The target is a DUF3990 domain-containing protein.

Target sequence: MEKQNLFTEEELAKVTDEAERKHLIECAQDKSKIDMKYMEIMSKYDLWEKGKRSRYFHATTHENAKKIMQDGVIRKGMDGGVYICKQPLEAARFVAIRGHETGTIFEVELEERKIVEAHDHNEAFFGCKAYMYMDDIPTAKIVKMSRYSTEQEDDKE

Starting minibinder sequence: SEKELMKLFLKVEDEYLDSLPEEERDEEMRKSVMYKEGDKRKMFFPNGVILELDKDGKISIKKQ

The two are predicted to dock like this:
């Protein structure tokens, strides 16, 4: 028997259509299966704004982080979401491979029901899974912000 | 508000960094950290300045 913890038994019982309930369970067990049908079901039964929240990490450049703080929001990209990772160093790697020496890491607390596994990255190449939050992230959901840089000093003797 | 706190964070950070020799600013900027603690939000700076936003939206500035 496969387990999931995204939906309560009470919520699943309220999804009276058996095929819809089965699809929610499959998506809860495998976030790569989340699709338009999942979104339709979630809206139909008013399930979006509920459930477990978890800590994820979003990294960006210092310049964009200033814009985020000024705007009050981390905005979705053209892909329809905000890229996030489960570990801070994983998030930082995506910024670093674009050649940026410094960056900002936002630790965010997000609704698991709005998180999908990202399809457009090579997990084997990056050594980790990437996820996408399917909405803008208001700065109120940021629980910690820290900055990093690559250490580089000229040696003088 | 959250937006007001973030604006104040940037302002306090800028004022702090402007007080430093130019060559020290990048390293000191990297040492600042912001946390959410319960229903409060706190920001820590290397010079001991602590910004707090309480549950009522009031901002206070402290120095250790």
């Amino acid at each position: 028997m496969e387990k999931q913890n995204l939906f309560t038994e009470e919520e699943l019982a309220k999804v009276t259509d058996e095929a819809e309930r089965k699809h929610l369970i499959e998506c809860a067990q495998d976030k790569s299966k989340i699709d338009m049908k999942y979104m339709e079901i979630m809206s139909k039964y008013d399930l979006w704004e509920k459930g477990k929240r978890s800590r994820y990490f979003h990294a960006t450049t210092h310049e964009n982080a200033k814009k985020i703080m000024q705007d009050g929001v981390i905005r979705k990209g053209m892909d329809g979401g905000v890229y996030i990772c489960k570990q801070p160093l994983e998030a930082a790697r995506f910024v670093a491979i674009r050649g940026h020496e410094t960056g900002t890491i936002f630790e965010v607390e997000l609704e698991e029901r709005k998180i999908v596994e990202a399809h457009d990255h090579n997990e084997a190449f990056f050594g980790c899974k990437a996820y996408m939050y399917m909405d803008d992230i208001p700065t109120a959901k940021i629980v910690k912000m820290s900055r990093y840089s690559t250490e580089q000093e000229d040696d003088k003797e | 508000s959250e937006k007001e706190l973030m604006k104040l964070f940037l302002k306090v950070e800028d004022e702090y960094l402007d007080s430093l020799p130019e060559e020290e600013r990048d390293e000191e900027m990297r040492k600042s950290v912001m946390y959410k603690e319960g229903d409060k939000r706190k920001m820590f700076f290397p010079n001991g300045v602590i910004l707090e936003l309480d549950k009522d939206g009031k901002i206070s500035i402290k120095k250790q």

Every structure and effect reported here comes from computational prediction rather than measurement.

## Candidate 1: binder Lys36

Changing lysine 36 to methionine produces predicted binding equivalent to that of the starting design, which remains the baseline. Lys36, on the binder's first strand, hydrogen bonds to the backbone of target Ala140 and both packs against target Val143 and pairs with its backbone. Methionine loses the Ala140 bond but keeps both Val143 contacts, suggesting that the lysine's charged tip contributes little.

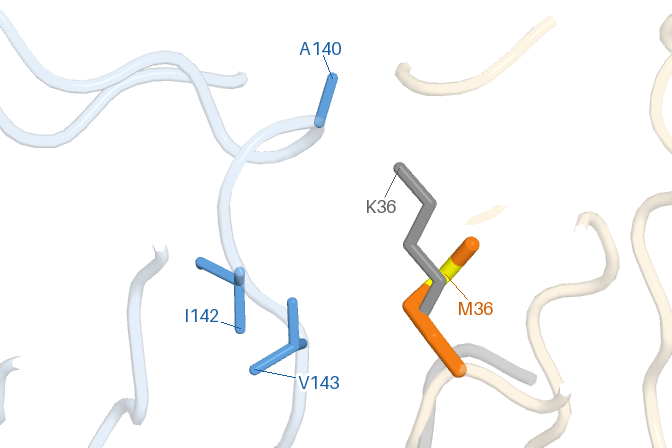
Lysine 36 to methionine, with the old side chain in gray, the new one in orange, and target Ala140, Ile142 and Val143 in blue. These views use one predicted model apiece and draw its polar contacts as dashes; only those that persist from model to model count as bonds in the text.

## Candidate 2: binder Leu10

The leucine 10 to phenylalanine variant is predicted to be a worse binder than the baseline. Leu10, on the first helix, sits against target Lys66, Met69 and Gln70. The variant has no reliable bound structure, but a rigid aromatic ring may be too bulky for this stretch of target helix.

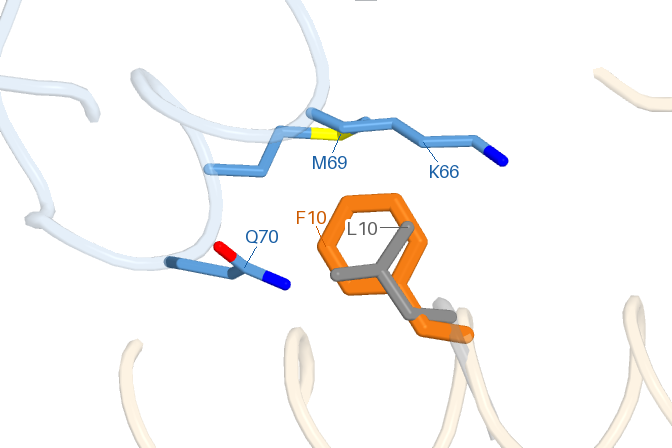
Leucine 10 to phenylalanine, overlaid on the baseline pose beside target Lys66, Met69 and Gln70.

## Candidate 3: binder Tyr35

Following the edit of tyrosine 35 to tryptophan, the binder is expected to bind more weakly. Tyr35, on the first strand, lies against target Lys144, whose long side chain is a good partner for an aromatic ring. The variant's placement is uncertain, so a poorer fit of the larger ring is only an inference.

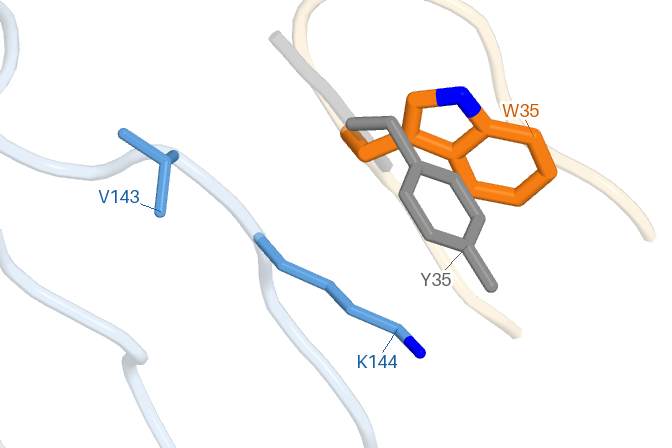
Tyrosine 35 to tryptophan, with target Val143 and Lys144.

## Candidate 4: binder Glu13

With glutamate 13 changed to asparagine, interaction with the target is predicted to be disfavoured. Glu13 forms a salt bridge from the first helix to target Arg147. No dependable pose emerges for the variant, but asparagine is shorter and neutral, making loss of the charge pair a likely cause.

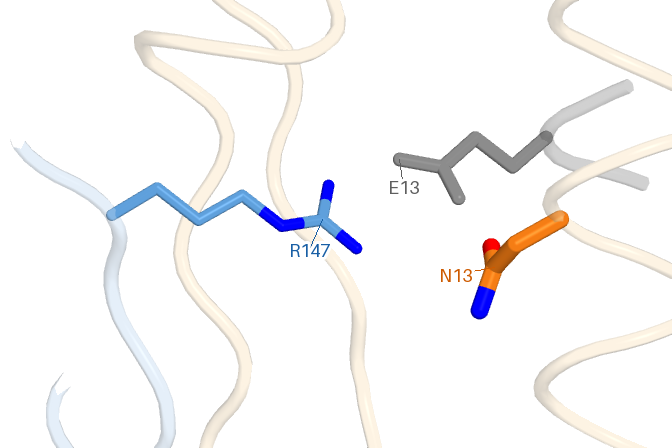
Glutamate 13 to asparagine, overlaid on the baseline pose beside target Arg147.

## Candidate 5: binder Glu2

Here changing glutamate 2 to histidine lowers predicted binding. Glu2, at the start of the first helix, rests against target Thr139 and Ala140 without forming a salt bridge. Histidine's contacts cannot be assigned with confidence, though its ring may fit poorly against these two small residues.

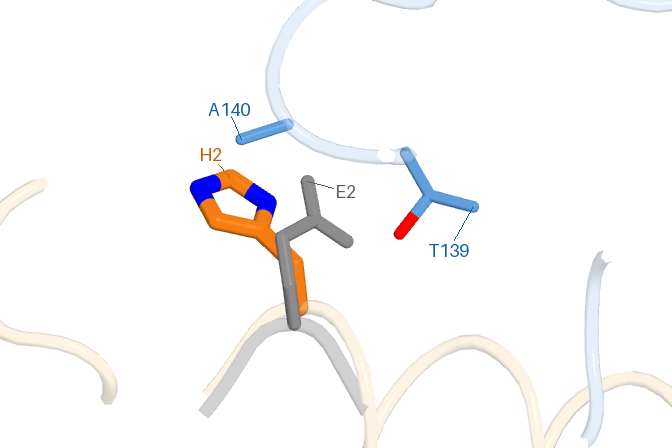
Glutamate 2 to histidine, with target Thr139 and Ala140.

## Candidate 6: binder Arg41

Changing arginine 41 to valine produces looser modelled binding than the baseline. From the second strand, Arg41 hydrogen bonds to the backbone of target Thr139, Ala140 and Ile142. A valine side chain cannot make these bonds, which may matter in this baseline, although the variant's structure is too uncertain to confirm it.

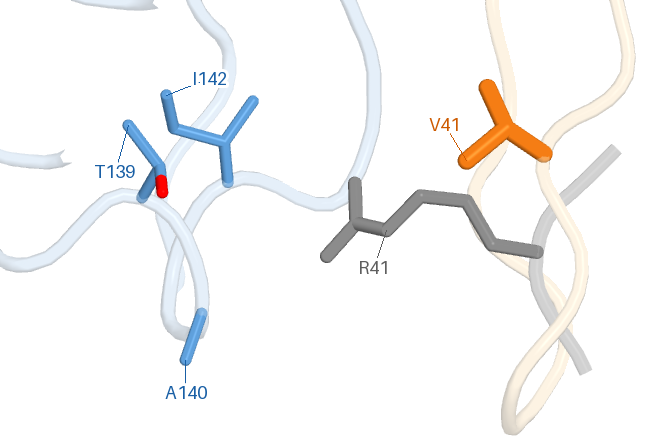
Arginine 41 to valine, with target Thr139, Ala140 and Ile142.

## Candidate 7: binder Arg41

The arginine 41 to methionine variant is computed to be a worse binder than the baseline, and its position on the target is unresolved. Methionine offers much of arginine's length but none of its side-chain hydrogen bond donors. In this setting, reach alone appears not to replace the bonds to the target backbone.

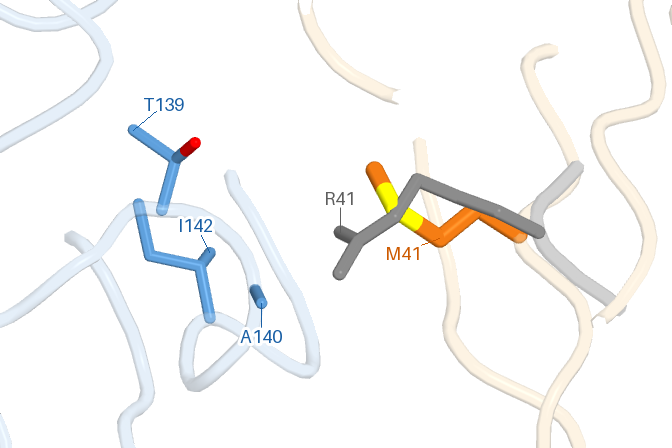
Arginine 41 to methionine, overlaid on the baseline pose beside target Thr139, Ala140 and Ile142.

## Candidate 8: binder Asp26

Following the edit of aspartate 26 to glutamate, the binder is predicted to bind more strongly. Asp26, on the second helix, has no consistent contact with the target, whereas Glu26 hydrogen bonds to target His62 and Thr102 and also packs against Thr102. The charge is unchanged, so the gain probably comes from the extra methylene group bringing the carboxylate within reach of both partners. This candidate becomes the baseline.

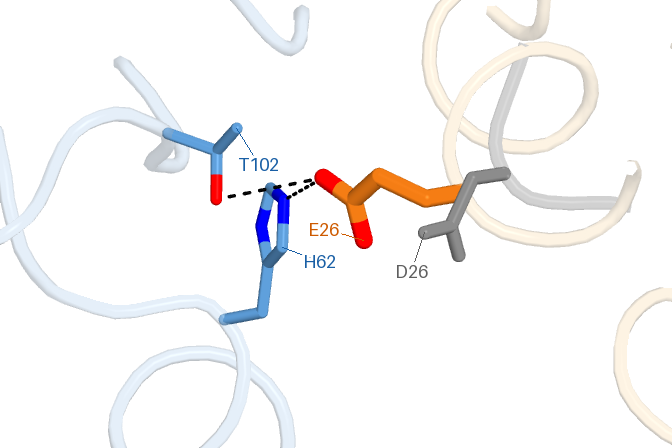
Aspartate 26 to glutamate, with target His62 and Thr102.

## Candidate 9: binder Met29

With methionine 29 changed to threonine, interaction with the target is expected to be strongly disfavoured. Met29, on the second helix, lies against target His62 and Arg147 and makes a backbone hydrogen bond to the latter. The variant cannot be placed reliably. Short, beta-branched threonine probably fails to span the two target residues and may also destabilise the helix.

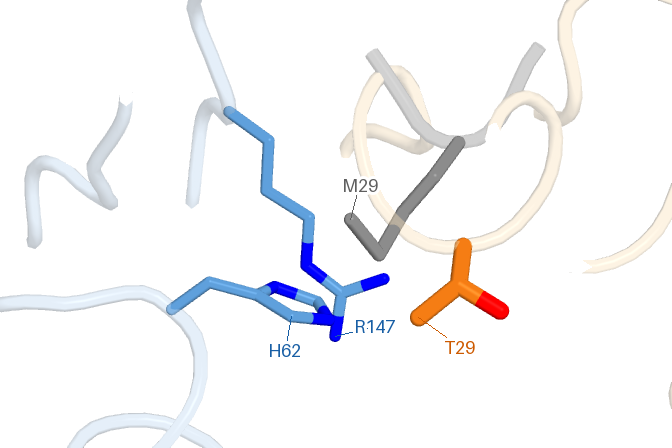
Methionine 29 to threonine, with target His62 and Arg147.

## Candidate 10: binder Lys3

Here changing lysine 3 to aspartate keeps predicted binding about steady, and the edit is not carried forward. Lys3, on the first helix, only grazes target Gln70 and Asp71, and Asp3 has similarly faint contact with target Gly72. Tolerance of a charge reversal suggests a peripheral position.

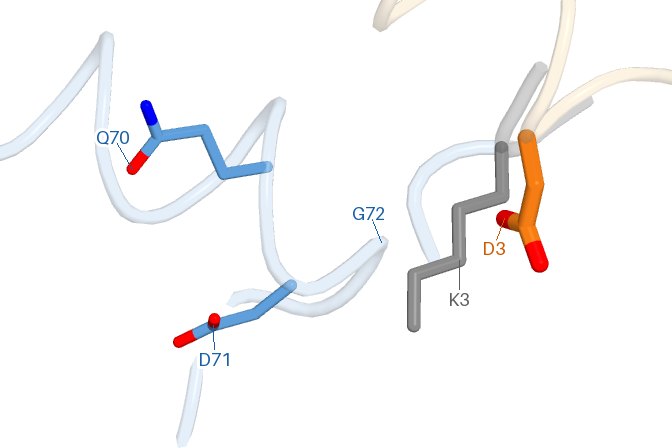
Lysine 3 to aspartate, with target Gln70, Asp71 and Gly72.

## Candidate 11: binder Arg41

Changing arginine 41 to isoleucine produces much looser predicted binding than the baseline. Arg41 here hydrogen bonds to the backbone of target Thr139 and Ile142, which isoleucine's hydrocarbon side chain cannot do. The variant yields no trustworthy complex, but the result is consistent with this baseline still depending on those bonds.

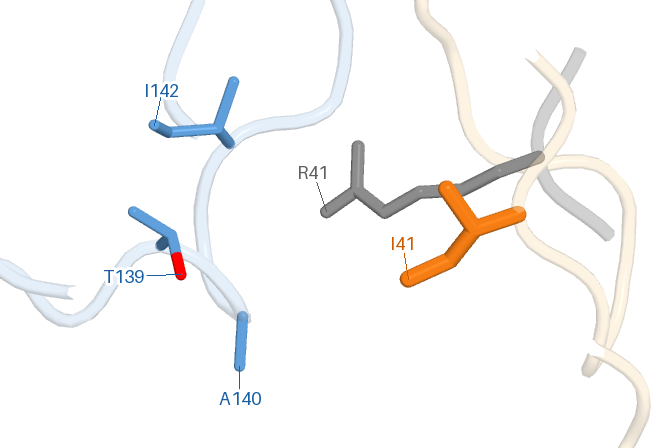
Arginine 41 to isoleucine, with target Thr139, Ala140 and Ile142.

## Candidate 12: binder Glu26

The glutamate 26 to threonine variant is predicted to be a far worse binder than the baseline, and its contacts are uncertain. Threonine can form hydrogen bonds, but it is uncharged and probably too short to reach target His62 and Thr102 as Glu26 does. Together with the aspartate result, this points to a need for length.

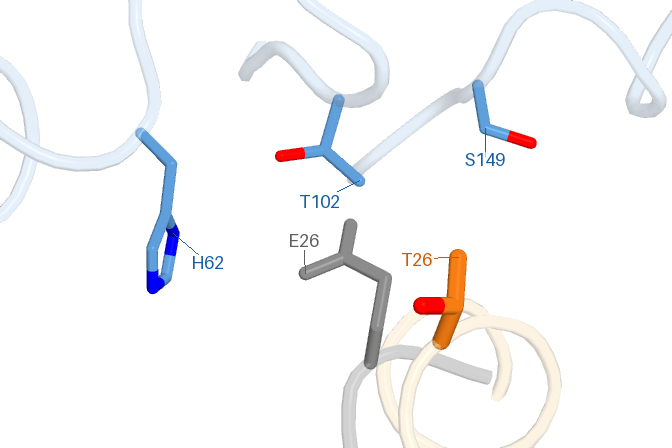
Glutamate 26 to threonine, with target His62, Thr102 and Ser149.

## Candidate 13: binder Glu2

Following the edit of glutamate 2 to valine, the binder is expected to bind far more strongly. In the baseline, Glu2 packs only against target Ala140, while Val2 covers both Thr139 and Ala140. A compact nonpolar side chain plausibly suits their methyl groups and avoids the cost of partly burying a charge.

Contacts also shift elsewhere. Binder Lys3, Met6 and Lys7 gain packing against target Gly72, Ile142 and Gln70, respectively. Binder Asp14 loses a salt bridge to target Lys66, Met29 loses its backbone hydrogen bond to target Arg147, and Lys36 loses its bond to target Ala140. Better seating of the start of the first helix may outweigh these losses. This candidate, carrying Val2 and Glu26, becomes the baseline.

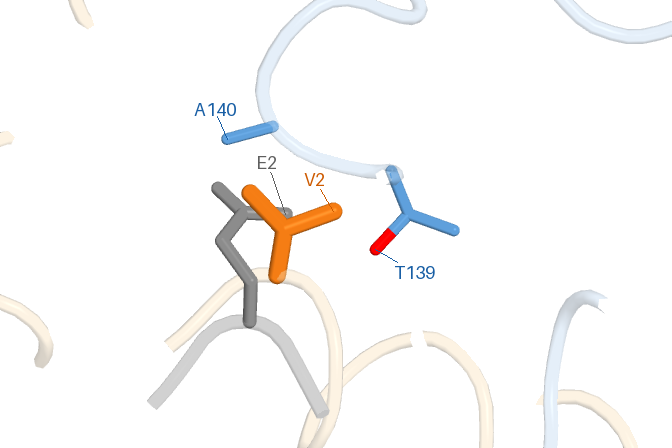
Glutamate 2 to valine, with target Thr139 and Ala140.

## Candidate 14: binder Met43

With methionine 43 changed to glutamate, the modelled interaction is strongly disfavoured. Met43, on the second strand, only brushes target Met145, and the variant has no well-defined pose. Losing so light a contact hardly explains the result, so the cost may lie in placing a charge in nonpolar surroundings.

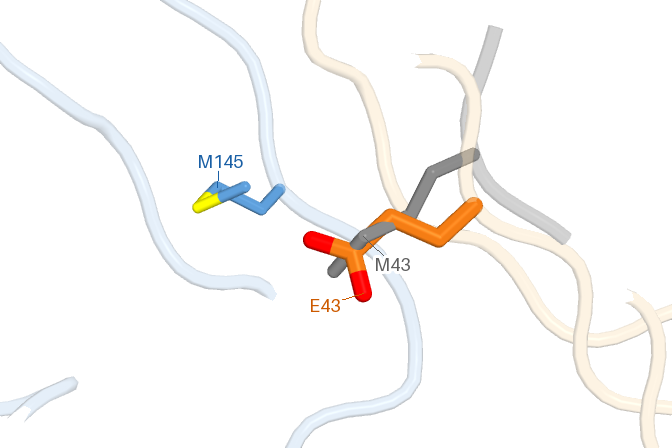
Methionine 43 to glutamate, overlaid on the baseline pose beside target Met145.

## Candidate 15: binder Val2

Here changing valine 2 to phenylalanine sharply lowers predicted binding. Val2 fits against target Thr139 and Ala140, whereas the phenylalanine variant cannot be positioned with confidence. Both rings tried at this position fare poorly, suggesting that the site needs a compact side chain and that hydrophobicity alone is insufficient.

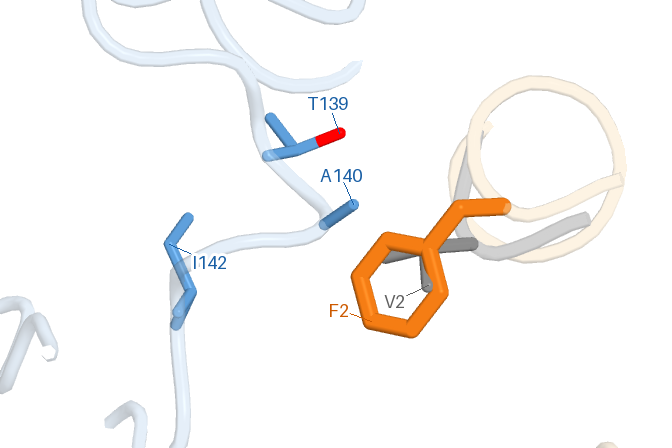
Valine 2 to phenylalanine, with target Thr139, Ala140 and Ile142.

## Candidate 16: binder Met43

Changing methionine 43 to valine produces tighter predicted binding than the baseline. Val43 gives up the marginal contact with target Met145 and has no persistent target contact of its own. Elsewhere, binder Met29 regains its backbone hydrogen bond to target Arg147, and binder Val33 gains packing against target Lys144. The benefit therefore seems indirect: valine is nonpolar and favours strands, so it may steady the binder's sheet. Val43 joins Val2 and Glu26 in the baseline.

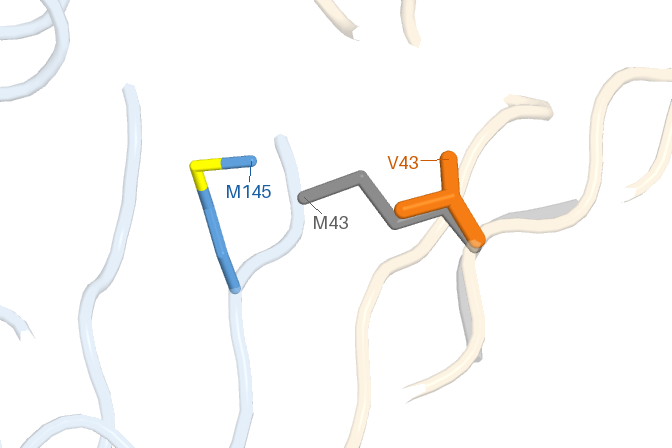
Methionine 43 to valine, with target Met145.

## Candidate 17: binder Leu10

The leucine 10 to lysine variant is computed to be a far worse binder than the baseline, with no reliable bound arrangement. Leu10 still packs against target Lys66, Met69 and Gln70. Lysine would put a positive charge near target Lys66 and the nonpolar Met69, probably a poor exchange for leucine's hydrophobic fit.

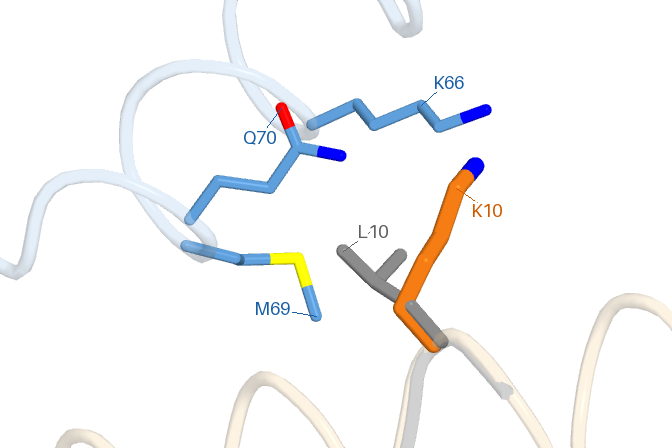
Leucine 10 to lysine, overlaid on the baseline pose beside target Lys66, Met69 and Gln70.

## Candidate 18: binder Arg41

Following the edit of arginine 41 to isoleucine in the current baseline, the binder is predicted to bind about as strongly as before. The arginine's hydrogen bonds to the backbone of target Ala140 and Ile142 disappear, Ile41 makes no lasting target contact, and binder Met34 stops packing against target Lys144.

The same edit is very costly in candidate 11, which lacks Val2 and Val43. Those residues may make the interface less reliant on the arginine, although their separate roles in this tolerance are untested. The baseline keeps Arg41.

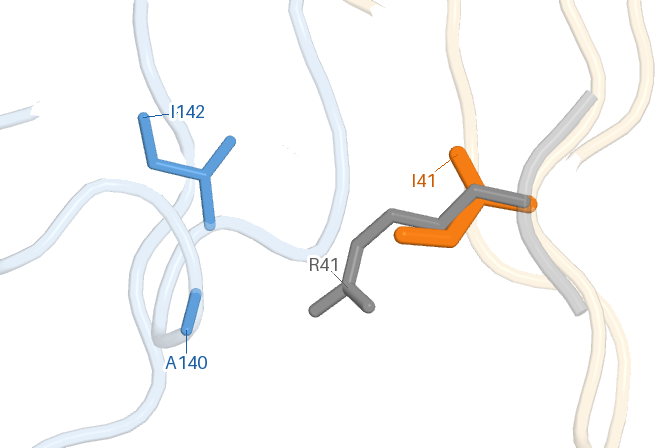
Arginine 41 to isoleucine, with target Ala140 and Ile142.

## Candidate 19: binder Val33

With valine 33 changed to isoleucine, interaction with the target is expected to be essentially unaffected. Both residues suit the first strand, and both pack against target Lys144. The extra carbon appears to add nothing useful, and the baseline keeps Val33.

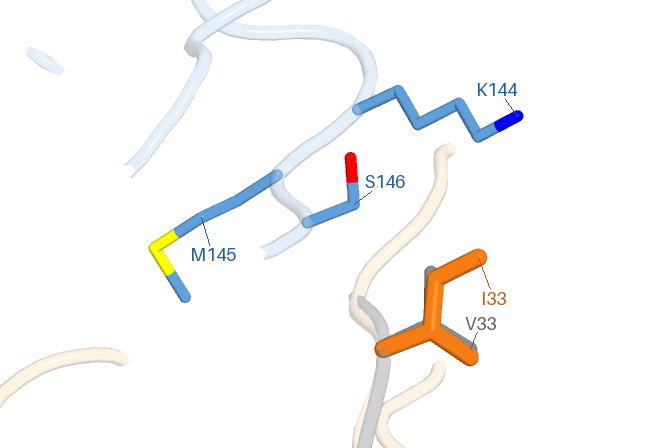
Valine 33 to isoleucine, with target Lys144, Met145 and Ser146.

## Final design and target preferences

The best design in the series is candidate 16, which combines glutamate 2 to valine, aspartate 26 to glutamate and methionine 43 to valine. Its predicted binding is far better than that of the starting design, and its interface is modelled with confidence.

Final sequence: SVKELMKLFLKVEDEYLDSLPEEEREEEMRKSVMYKEGDKRKVFFPNGVILELDKDGKISIKKQ

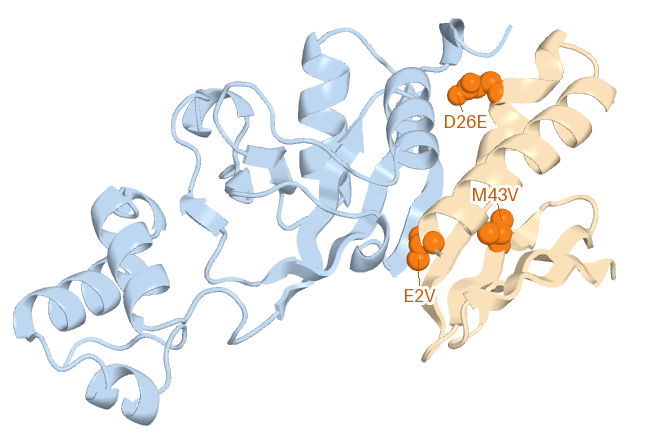
The whole final complex, with the target in pale blue, the binder in pale orange, and the side chains that differ from the start as orange spheres.

The predictions favour a binder that pairs a strand with the target's strand and lays a nonpolar helix face beside it. Binder Met34 and Lys36 make the backbone pairing with target Met145 and Val143, while binder Val33 and Tyr35 pack against target Lys144. On the first helix, Met6, Phe9 and Leu10 gather around target Met69. Leucine is preferred at position 10, and position 2 does best with a compact nonpolar residue, valine, against target Thr139 and Ala140.

Around this core, the favoured side chains are long enough to reach their partners: glutamate at 13 for target Arg147, glutamate at 26 for target His62 and Thr102, and methionine at 29 across target His62 and Arg147. Valine is preferred at 43, apparently as structural support. Arginine is the safest choice at 41, where it bonds to the target backbone, although the final design tolerates isoleucine. Positions 3, 33 and 36 each accept the one alternative tried.

The predictions argue against rings at binder positions 2 and 10, a larger ring at 35, lysine at 10, glutamate at 43, and shorter side chains at 13, 26 and 29.